# Fitting a nanobody to a PorT family protein

This site on a PorT family protein poses a mixed chemical problem. It is built largely from strands and loops, with aromatic and aliphatic side chains lying among acidic and other polar groups. A binder has to cover the greasy surface while leaving the polar groups either a partner or access to water.

The target sequence: MSYFKILSLLGFLFTATFPAIGQEKADDSRNKIQFGLKAGLNYSNVYNRKGEAFKPMAKPGFVGGGFVSIPLTTHMGAQIELLYSQKGFSATGIILGEPYDFKRTSSYIDLPLLFAFKPSTLLTLLGGPQYSYLVRQKDVFATAGSSIEQEQEFLKDDERVHTFCFVLGADVNLKNFIVSGRAGWDLLDNSKNEVTATPKYKNAWIQMTLGYRFYQ

The starting nanobody: QVQLQESGGGLVQAGGSLRLSCAASGNIFGILIMGWYRQAPGKERELVASINSGGRTNYADSVKGRFTISRDNAKNTVYLQMNSLKPEDTAVYYCAAAVFPRNYGGRTYYPFALYWGQGTQVTVSS

Predicted structure:
């Protein structure tokens, strides 16, 4: 392998890593359809509780998926996302003299349909409705040195599998990379059954993601 | 339906021993913790001992060193070995358990409940 071929490969790698910088400076990306991937964390809890009293605490969860950004004008657009999103809460209590921990993880497929305001190429403000589909719910009860896990089987008469949410947030756009912060909350209770003895609540979460846009 | 069935109570002289048993039966997914309470005449029910599914125990100060709680997870049964019994130990002893009923048919949303046995009398004579 000649020294010239090694230098050519390094030059190619260097130029391949900077095309997005040059493209962003030359073109206004707010006028183009964009798509990408994102991943990050939710910090979720519950609110508007009805039924049994308990003291919930926020818990972390994973979120990830893809998005499409569709321009309407230079400063306005729409964004559609498809996310796998873990929500839920934790709680603590004492039973028979023993402290316990409880964690509920509710995993959703989220479909946000967002309006976007783009005052610059750096900042995007987002808000709108979200459809959410519950795909998995897992409860973990733990005491010192032991735990019991129970994965919920969904009932069409009890758990609300199809729900709606509202989301607000902002993106900081750094060339192909996106740092996103959001808040979201359910508009409907977790249960369809009004007369159950089970606790009723709505999810609320703060979301932080890192994303990558694919151009061209 | 979950049920707790106690056995092993009775009359014993001071300094003697008894062994209480409590078996949980019914539609059980799991039991987080089992234990014993007692209630003497004219007094409130008090925790005597408890044991979680991993074997961690908790005892009232008045029974430490004299009582031993143990658990057979395969049989969903808890035992209370009561040694060096005193007249002050005279009470009705109640089994209690934090039970996760089997989520059969998917109806259970709040998965555990506290269940109580019917009680068994322990009398310690002078």
């Amino acid at each position: 392998m000649s020294y010239f071929k090694i230098l050519s490969l390094l030059g190619f790698l260097f130029t391949a890593t900077f095309p997005a910088i040059g493209q962003e400076k030359a073109d206004d990306s707010r006028n183009k359809i964009q798509f990408g991937l994102k991943a990050g964390l939710n910090y979720s809890n519950v609110y508007n509780r009805k039924g049994e009293a308990f003291k919930p605490m926020a818990k972390p969860g994973f979120v990830g998926g893809g998005f499409v950004s569709i321009p309407l004008t230079t400063h306005m657009g729409a964004q559609i996302e498809l996310l796998y999103s873990q929500k839920g809460f934790s709680a603590t209590g004492i039973i028979l003299g023993e402290p316990y921990d409880f964690k509920r993880t509710s995993s959703y497929i989220d479909l946000p349909l967002l309006f976007a305001f783009k005052p610059s190429t750096l900042l995007t403000l987002l808000g709108g409705p979200q459809y959410s589909y519950l795909v998995r719910q897992k409860d973990v009860f733990a005491t010192a040195g032991s735990s019991i896990e129970q994965e919920q089987e969904f009932l069409k008469d009890d758990e609300r599998v199809h729900t709606f949410c509202f989301v607000l947030g902002a993106d900081v756009n750094l060339k192909n990379f996106i740092v996103s912060g959001r808040a979201g909350w359910d508009l409907l209770d977790n249960s369809k059954n009004e007369v159950t003895a089970t606790p009723k609540y709505k999810n609320a979460w703060i979301q932080m993601t890192l994303g990558y846009r694919f151009y061209q | 339906q979950v049920q707790l069935q106690e056995s092993g109570g009775g009359l014993v002289q001071a300094g003697g021993s008894l062994r209480l048993s409590c078996a949980a039966s019914g539609n059980i997914f799991g039991i987080l913790i089992m234990g014993w309470y007692r209630q003497a005449p004219g007094k409130e029910r008090e925790l005597v001992a408890s044991i979680n599914s991993g074997g961690r125990t908790n005892y009232a100060d008045s029974v430490k060193g004299r009582f031993t709680i143990s658990r057979d997870n395969a049989k969903n049964t808890v035992y209370l070995q009561m040694n060096s019994l005193k007249p002050e130990d005279t009470a009705v002893y109640y089994c209690a358990a934090a039970v996760f009923p089997r989520n059969y048919g998917g109806r259970t949303y709040y998965p555990f409940a506290l269940y109580w046995g019917q009680g068994t009398q322990v009398t310690v004579s002078s």

Every structure and effect described here is predicted, and none rests on a binding measurement. Residues are numbered sequentially along each chain, not by an antibody scheme.

At the start, the binder's framework residues Tyr37 and Leu47 meet target Leu96. Of its three binding loops, CDR1 lies against target Leu96 and Ile148, CDR2 supplies hydrogen bonds and a salt bridge, and CDR3 spans target residues from Ile95 and Phe141 to Pro199. Each step is made on the best design so far, called the reference, and compared with it.

## 1. T108H

Would T108H, in CDR3, hurt the binder's grip on the target?

Result: No, binding is predicted to hold steady. Thr108 only grazes target Gln152, and histidine merely brushes target Arg104 and Thr198. Binder Tyr104 gains contact with target Gln152, but neither side chain at 108 seems engaged enough to matter. Threonine stays.

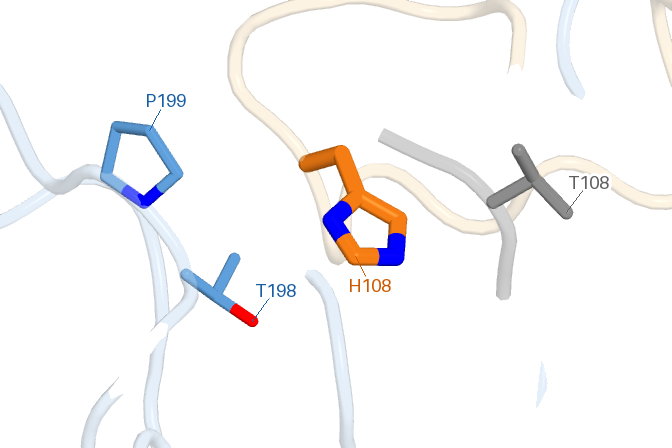
T108H near target Thr198 and Pro199, with the old binder laid onto the new pose, the old side chain gray, the new one orange and target residues blue. Throughout, dashed lines are the polar contacts of just the one model drawn; only those that persist from model to model count as bonds in the text.

## 2. L32P

Would L32P, in CDR1, count as an affinity-maturing change?

Result: Yes, predicted affinity improves. Leucine rests on target Thr143 and Ile148, while proline keeps Ile148 and trades Thr143 for Phe141. Proline rings often sit well against aromatic faces and also restrain the backbone, and either effect could help here. L32P enters the reference.

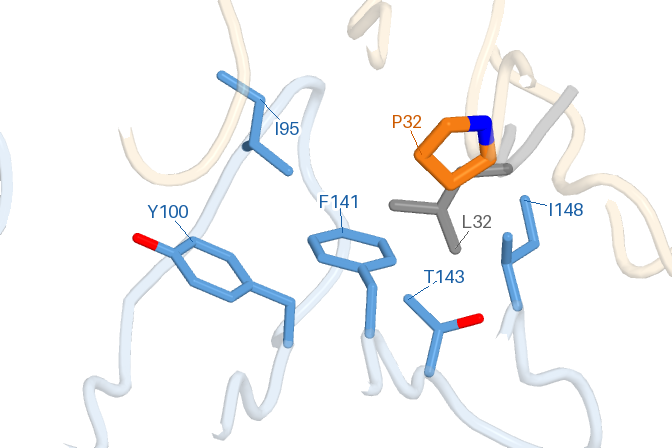
L32P with target Phe141, Thr143 and Ile148.

## 3. Y109P

Would Y109P, in CDR3, help or hurt the interaction?

Result: Neither, really, in the prediction. Contact moves from target Thr198 to neighbouring Pro199, and binder Tyr104 picks up target Gln152. The large aromatic ring appears dispensable, but with no clear gain the reference keeps it.

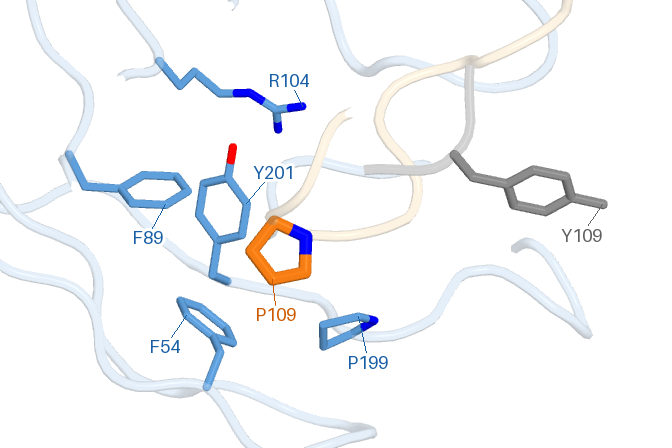
Y109P with target Arg104, Pro199 and Tyr201, the old binder overlaid on the new pose.

## 4. A98W

Would A98W, in CDR3, loosen the binder's hold?

Result: No, modelled binding stays about level. Alanine scarcely reaches target Ile95 and Leu96, whereas tryptophan lies against Ile95, Tyr100 and Phe141. However, binder Phe112 loses target Ile95 and Phe141, and binder Tyr110 loses target Phe54. The new ring seems mostly to take over surface that is already covered, and alanine stays.

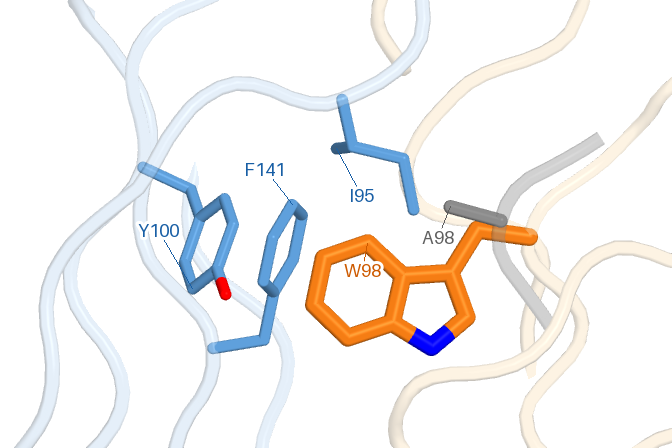
A98W with target Ile95, Tyr100 and Phe141.

## 5. L114P

Would L114P, late in CDR3, mature affinity?

Result: No, computed affinity stays flat. Proline covers target Ile95 and Leu96 as leucine does, so either nonpolar side chain seems adequate. Binder Tyr110, Pro111 and Phe112 lose contact with target Phe54, Phe102 and Ile95 respectively, at no evident cost. The reference is unchanged.

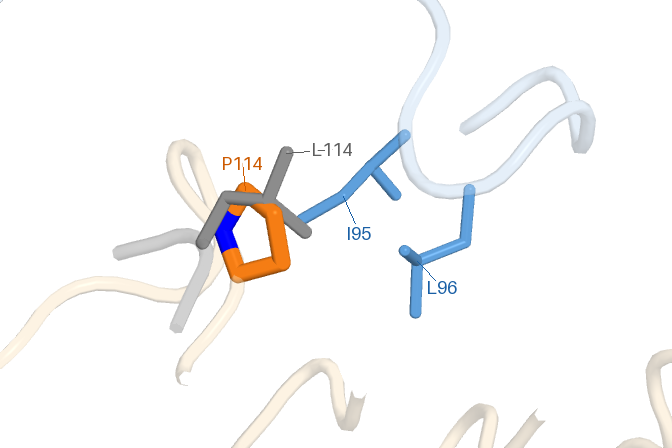
L114P beside target Ile95 and Leu96.

## 6. F100M

Would F100M, in CDR3, strengthen or weaken the interaction?

Result: It strengthens predicted binding by a large margin. Both side chains touch target Phe141 and Ile148, so the explanation probably lies around them. Binder Asn103 gains hydrogen bonds to target Asp139 and, through its own backbone, target Gln150, while binder Ile33 reaches target Ile95. In exchange, binder Tyr110 and Leu114 lose target Phe54 and Ile95 respectively.

Flexible methionine may cover the same hydrophobic patch while letting the loop settle against polar partners. F100M is carried forward.

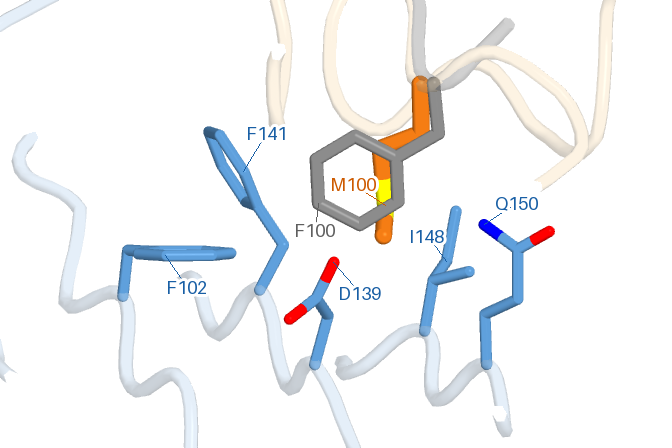
F100M with target Asp139, Phe141, Ile148 and Gln150.

## 7. Y110M

Would Y110M, in CDR3, hurt the binder's grip?

Result: No, binding is expected to hold. Tyrosine contacts target Ala197 and Pro199, and methionine contacts target Phe54, Thr198, Pro199 and Tyr201. The contacts do not explain why this wider reach brings no benefit. Tyrosine stays.

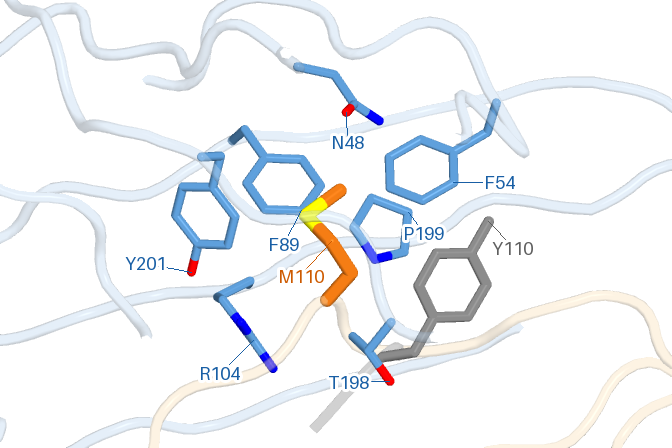
Y110M among target Phe54, Thr198, Pro199 and Tyr201.

## 8. F112L

Would F112L, in CDR3, be an affinity-maturing change?

Result: No, it erodes predicted affinity severely. Phe112 nestles among target Phe54, Ile95, Tyr100, Phe102 and Phe141, of which leucine retains only Ile95 and Phe141. Binder Tyr110 gains target Phe54, but binder Ile33 loses target Ile95, and binder Leu47 and Ser50 let go of target Leu96.

This aromatic cluster apparently needs a broad, flat ring that a smaller branched chain cannot imitate. Phenylalanine stays.

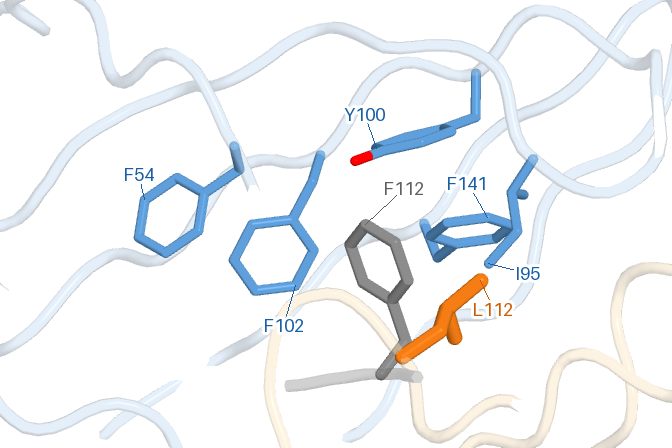
F112L with target Phe54, Ile95, Tyr100, Phe102 and Phe141.

## 9. G106Y

Would G106Y, in the middle of CDR3, help or hurt?

Result: Neither, as modelled. Glycine skims target Gln152, Phe154 and Asp158, and tyrosine is just as loosely placed near target Leu155, Asp158 and Arg160. The ring seems to find no pocket on this largely polar stretch, and it is not adopted.

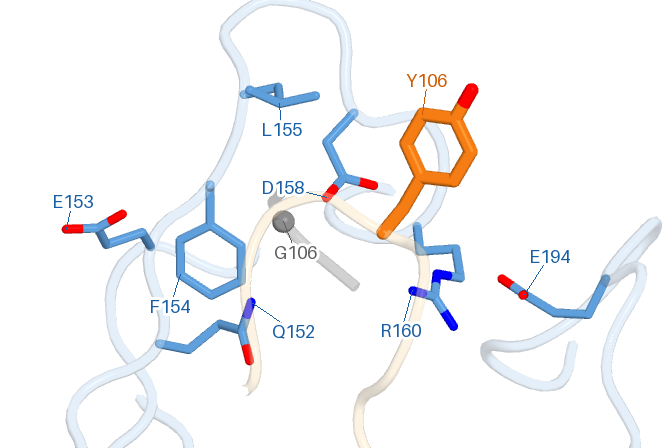
G106Y near target Gln152, Leu155, Asp158 and Arg160.

## 10. I33Y, P111Q and F112I

Would I33Y in CDR1, with P111Q and F112I in CDR3, weaken the binder's hold?

Result: Yes, predicted binding is far worse. In the reference, Ile33 contacts target Ile95, Leu96, Glu98 and Thr143, Pro111 meets target Phe54 and Phe102, and Phe112 fills the aromatic cluster. The variant cannot be placed reliably, so its contacts are unknown. Step 8 makes the loss of Phe112 a suspect, though the other changes may share the blame. None is kept.

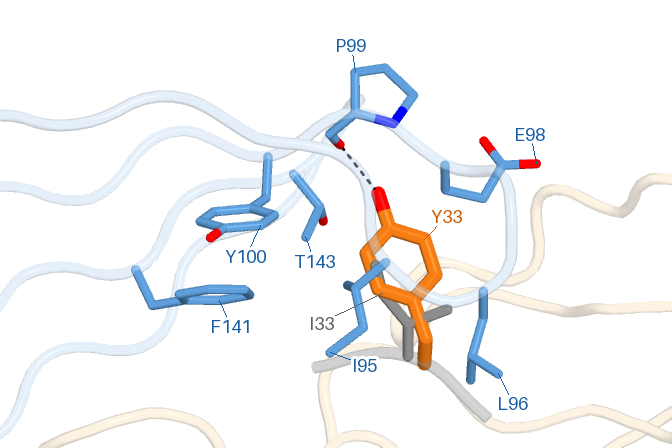
I33Y with target Ile95, Leu96, Glu98 and Thr143.

## 11. G54R, R107Y and L114M

Would G54R in CDR2, with R107Y and L114M in CDR3, mature affinity?

Result: No, computed affinity falls sharply. The backbones of binder Gly54 and Arg107 hydrogen-bond to target Ser146 and Gln152 respectively. Their replacements lose those bonds: Arg54 only grazes Ser146, and Tyr107 finds no lasting partner. Met114 keeps target Leu96 and adds Ile95.

The binder also shifts, breaking the hydrogen bonds from its Pro101 and Asn103 to target Gln150, and from Asn103 to target Asp139. That polar loss plausibly matters, but it cannot be pinned on one change. The reference stands.

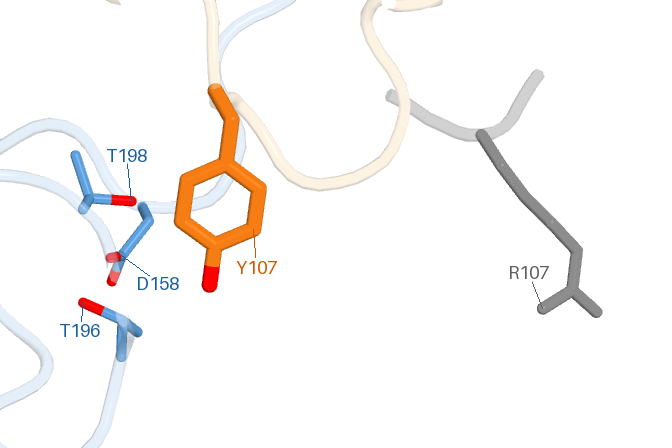
R107Y with target Asp158, Thr196 and Thr198, the old binder overlaid on the new pose.

## 12. G30F

Would G30F, in CDR1, help or hurt the interaction?

Result: It is predicted to hurt. Phenylalanine leans on target Ile148, which glycine hardly reaches, but binder Pro32 loses that same residue. Binder Ile33 and Leu47 also lose target Thr143 and Leu96 respectively, although binder Tyr110 and Leu114 regain target Phe54 and Ile95. The added bulk may disturb a better existing fit, and glycine stays.

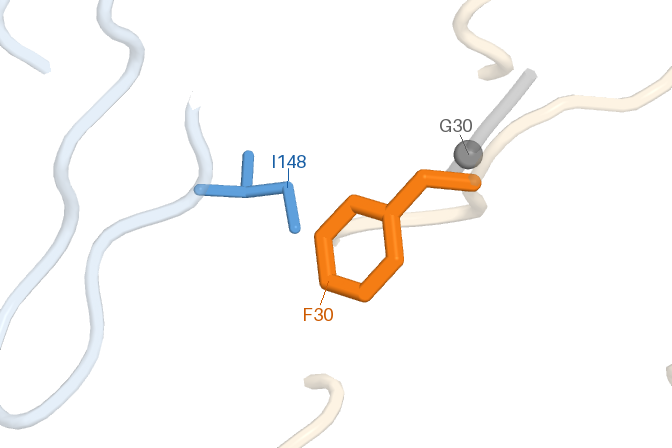
G30F beside target Ile148.

## 13. G106N, T108D and Y109P

Would G106N, T108D and Y109P, all in CDR3, hurt the binder's grip?

Result: No, together they are predicted to improve it. Pro109 preserves the backbone hydrogen bond that Tyr109 makes to target Arg104, adds another to target Tyr201, and rests against target Thr198, Pro199 and Tyr201. Position 106 remains only lightly engaged, and Asp108 has no stable contact where threonine has glancing ones. Binder Asn103 switches a hydrogen bond from target Asp139 to Gln152.

Proline has the most visible role, yet alone it is neutral in step 3, on an earlier reference. The credit therefore belongs to the combination, and all three changes are carried forward.

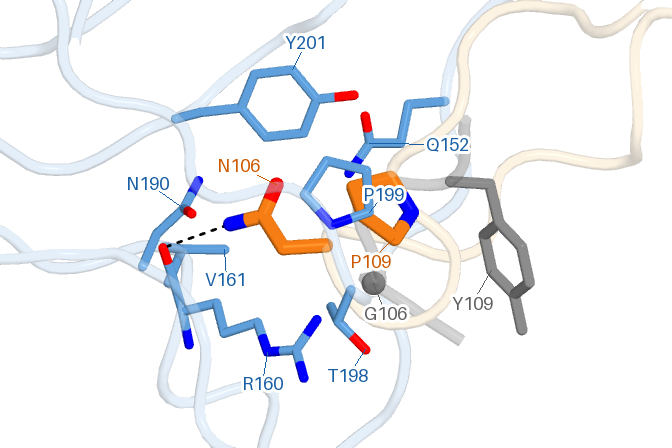
Y109P and G106N with target Gln152, Arg160, Thr198, Pro199 and Tyr201.

## 14. I31F

Would I31F, in CDR1, count as affinity maturation?

Result: No, it erodes modelled affinity. Neither side chain does more than brush target Ile148. Meanwhile, hydrogen bonds disappear between binder Gly54 and target Ser146, and between binder Asn103 and target Gln152. The cost looks indirect, and the local contacts do not explain it. Isoleucine stays.

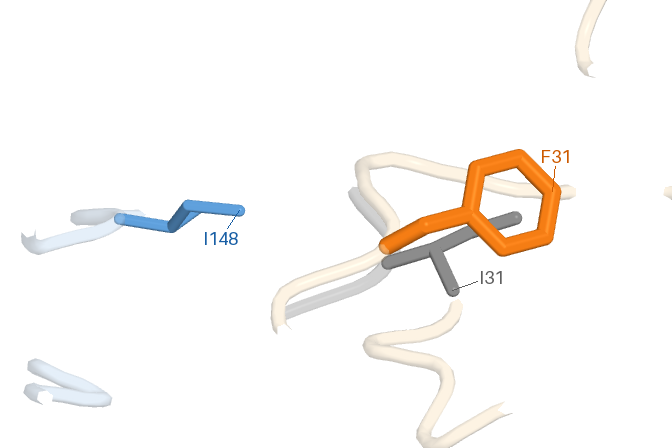
I31F near target Ile148.

## 15. M34Y

Would M34Y, at the end of CDR1, strengthen or weaken the interaction?

Result: It greatly weakens predicted binding. Both residues make only slight contact with target Leu96, but the binder changes position. Its Phe29 loses target Ile148 and Glu149, and its Pro32 loses target Phe141. New contacts, including binder Ala98 with target Leu96, evidently do not compensate.

This position usually points into a nanobody's core, so a bulky tyrosine may distort the support beneath CDR1. Methionine stays.

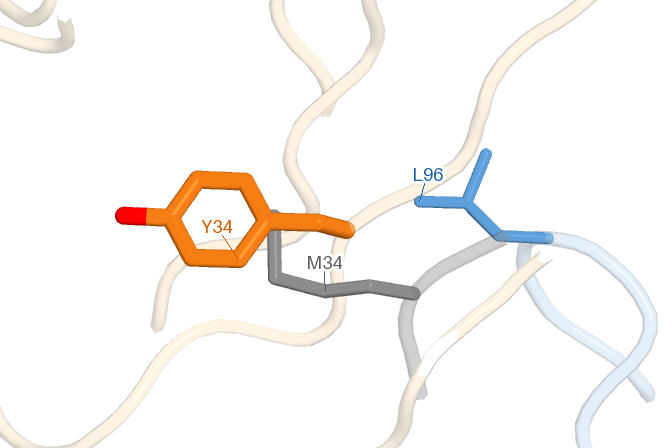
M34Y near target Leu96.

## 16. G105D, N106P and R107S

Would G105D, N106P and R107S, consecutive in CDR3, loosen the binder's hold?

Result: Yes, binding is expected to weaken. Gly105 forms a backbone-to-backbone hydrogen bond with target Glu153, whereas Asp105 only skims target Asp158, a like charge. Pro106 engages more than asparagine does, touching target Thr196 and bonding to the backbone of target Ala197. Ser107 loses arginine's faint contact with target Arg160.

Elsewhere, binder Pro111 gains target Arg104, but binder Ile33 loses target Ile95 and Phe141, and binder Asn103 loses its backbone bond to target Gln150. The loop seems to exchange useful partners for poorer ones, with no single change isolated as the cause. The set is dropped.

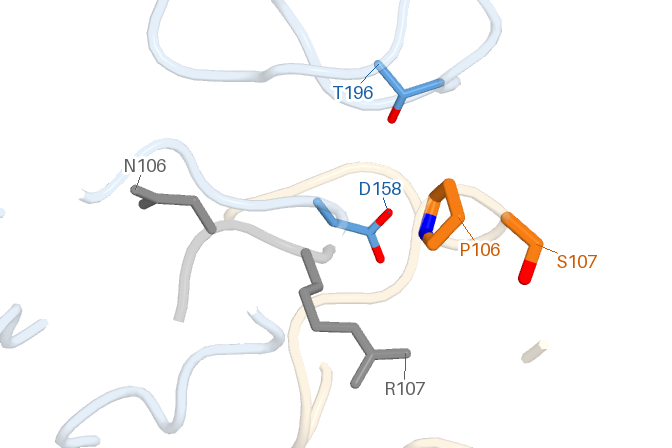
N106P and R107S with target Asp158 and Thr196, the old binder overlaid on the new pose.

## 17. P32K

Would P32K, in CDR1, mature affinity?

Result: No, predicted affinity drops steeply. Proline sits against target Phe141 and Ile148, while the lysine variant yields no trustworthy arrangement from which to read contacts. A long, charged side chain probably suits this greasy patch less than either proline or leucine. Proline stays.

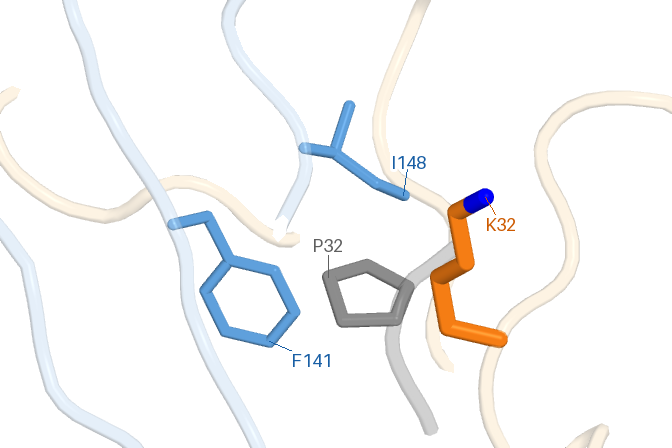
P32K with target Phe141 and Ile148.

## What this target wants

The best design overall carries L32P, F100M, G106N, T108D and Y109P. It is predicted to bind far better than the starting nanobody, although confidence in its modelled interface is only moderate.

The final sequence: QVQLQESGGGLVQAGGSLRLSCAASGNIFGIPIMGWYRQAPGKERELVASINSGGRTNYADSVKGRFTISRDNAKNTVYLQMNSLKPEDTAVYYCAAAVMPRNYGNRDPYPFALYWGQGTQVTVSS

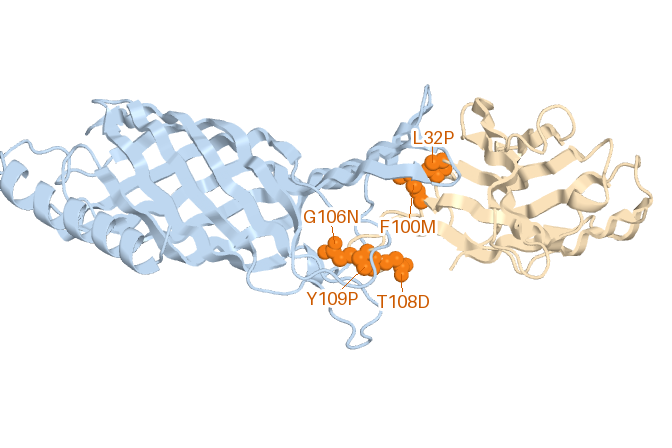
The whole final complex, with the target pale blue, the binder pale orange and side chains that differ from the start as orange spheres.

The predictions favor a closely fitted hydrophobic centre. Binder position 112 wants an aromatic ring among target Phe54, Tyr100, Phe102 and Phe141. Against target Phe141 and Ile148, compact proline is preferred at binder position 32 and flexible methionine at 100. Binder Ile33, Tyr37 and Leu47 cover target Leu96, though none is tested alone.

Around that centre, the favored design keeps its polar contacts. CDR2 hydrogen-bonds to target Thr143 and Ser146, and its Arg56 pairs with target Glu98. Binder Pro101, Asn103 and Gly105 bond along target Gln150 to Glu153. Binder Pro109, in the company of Asn106 and Asp108, fits against target Pro199 and Tyr201.

The predictions argue against a smaller aliphatic residue at binder position 112, lysine at 32, and aromatic bulk at 30, 31 or 34. Larger rings at 98, 106 and 108 bring no clear gain. On this surface, any new contact is best judged alongside the contacts it displaces.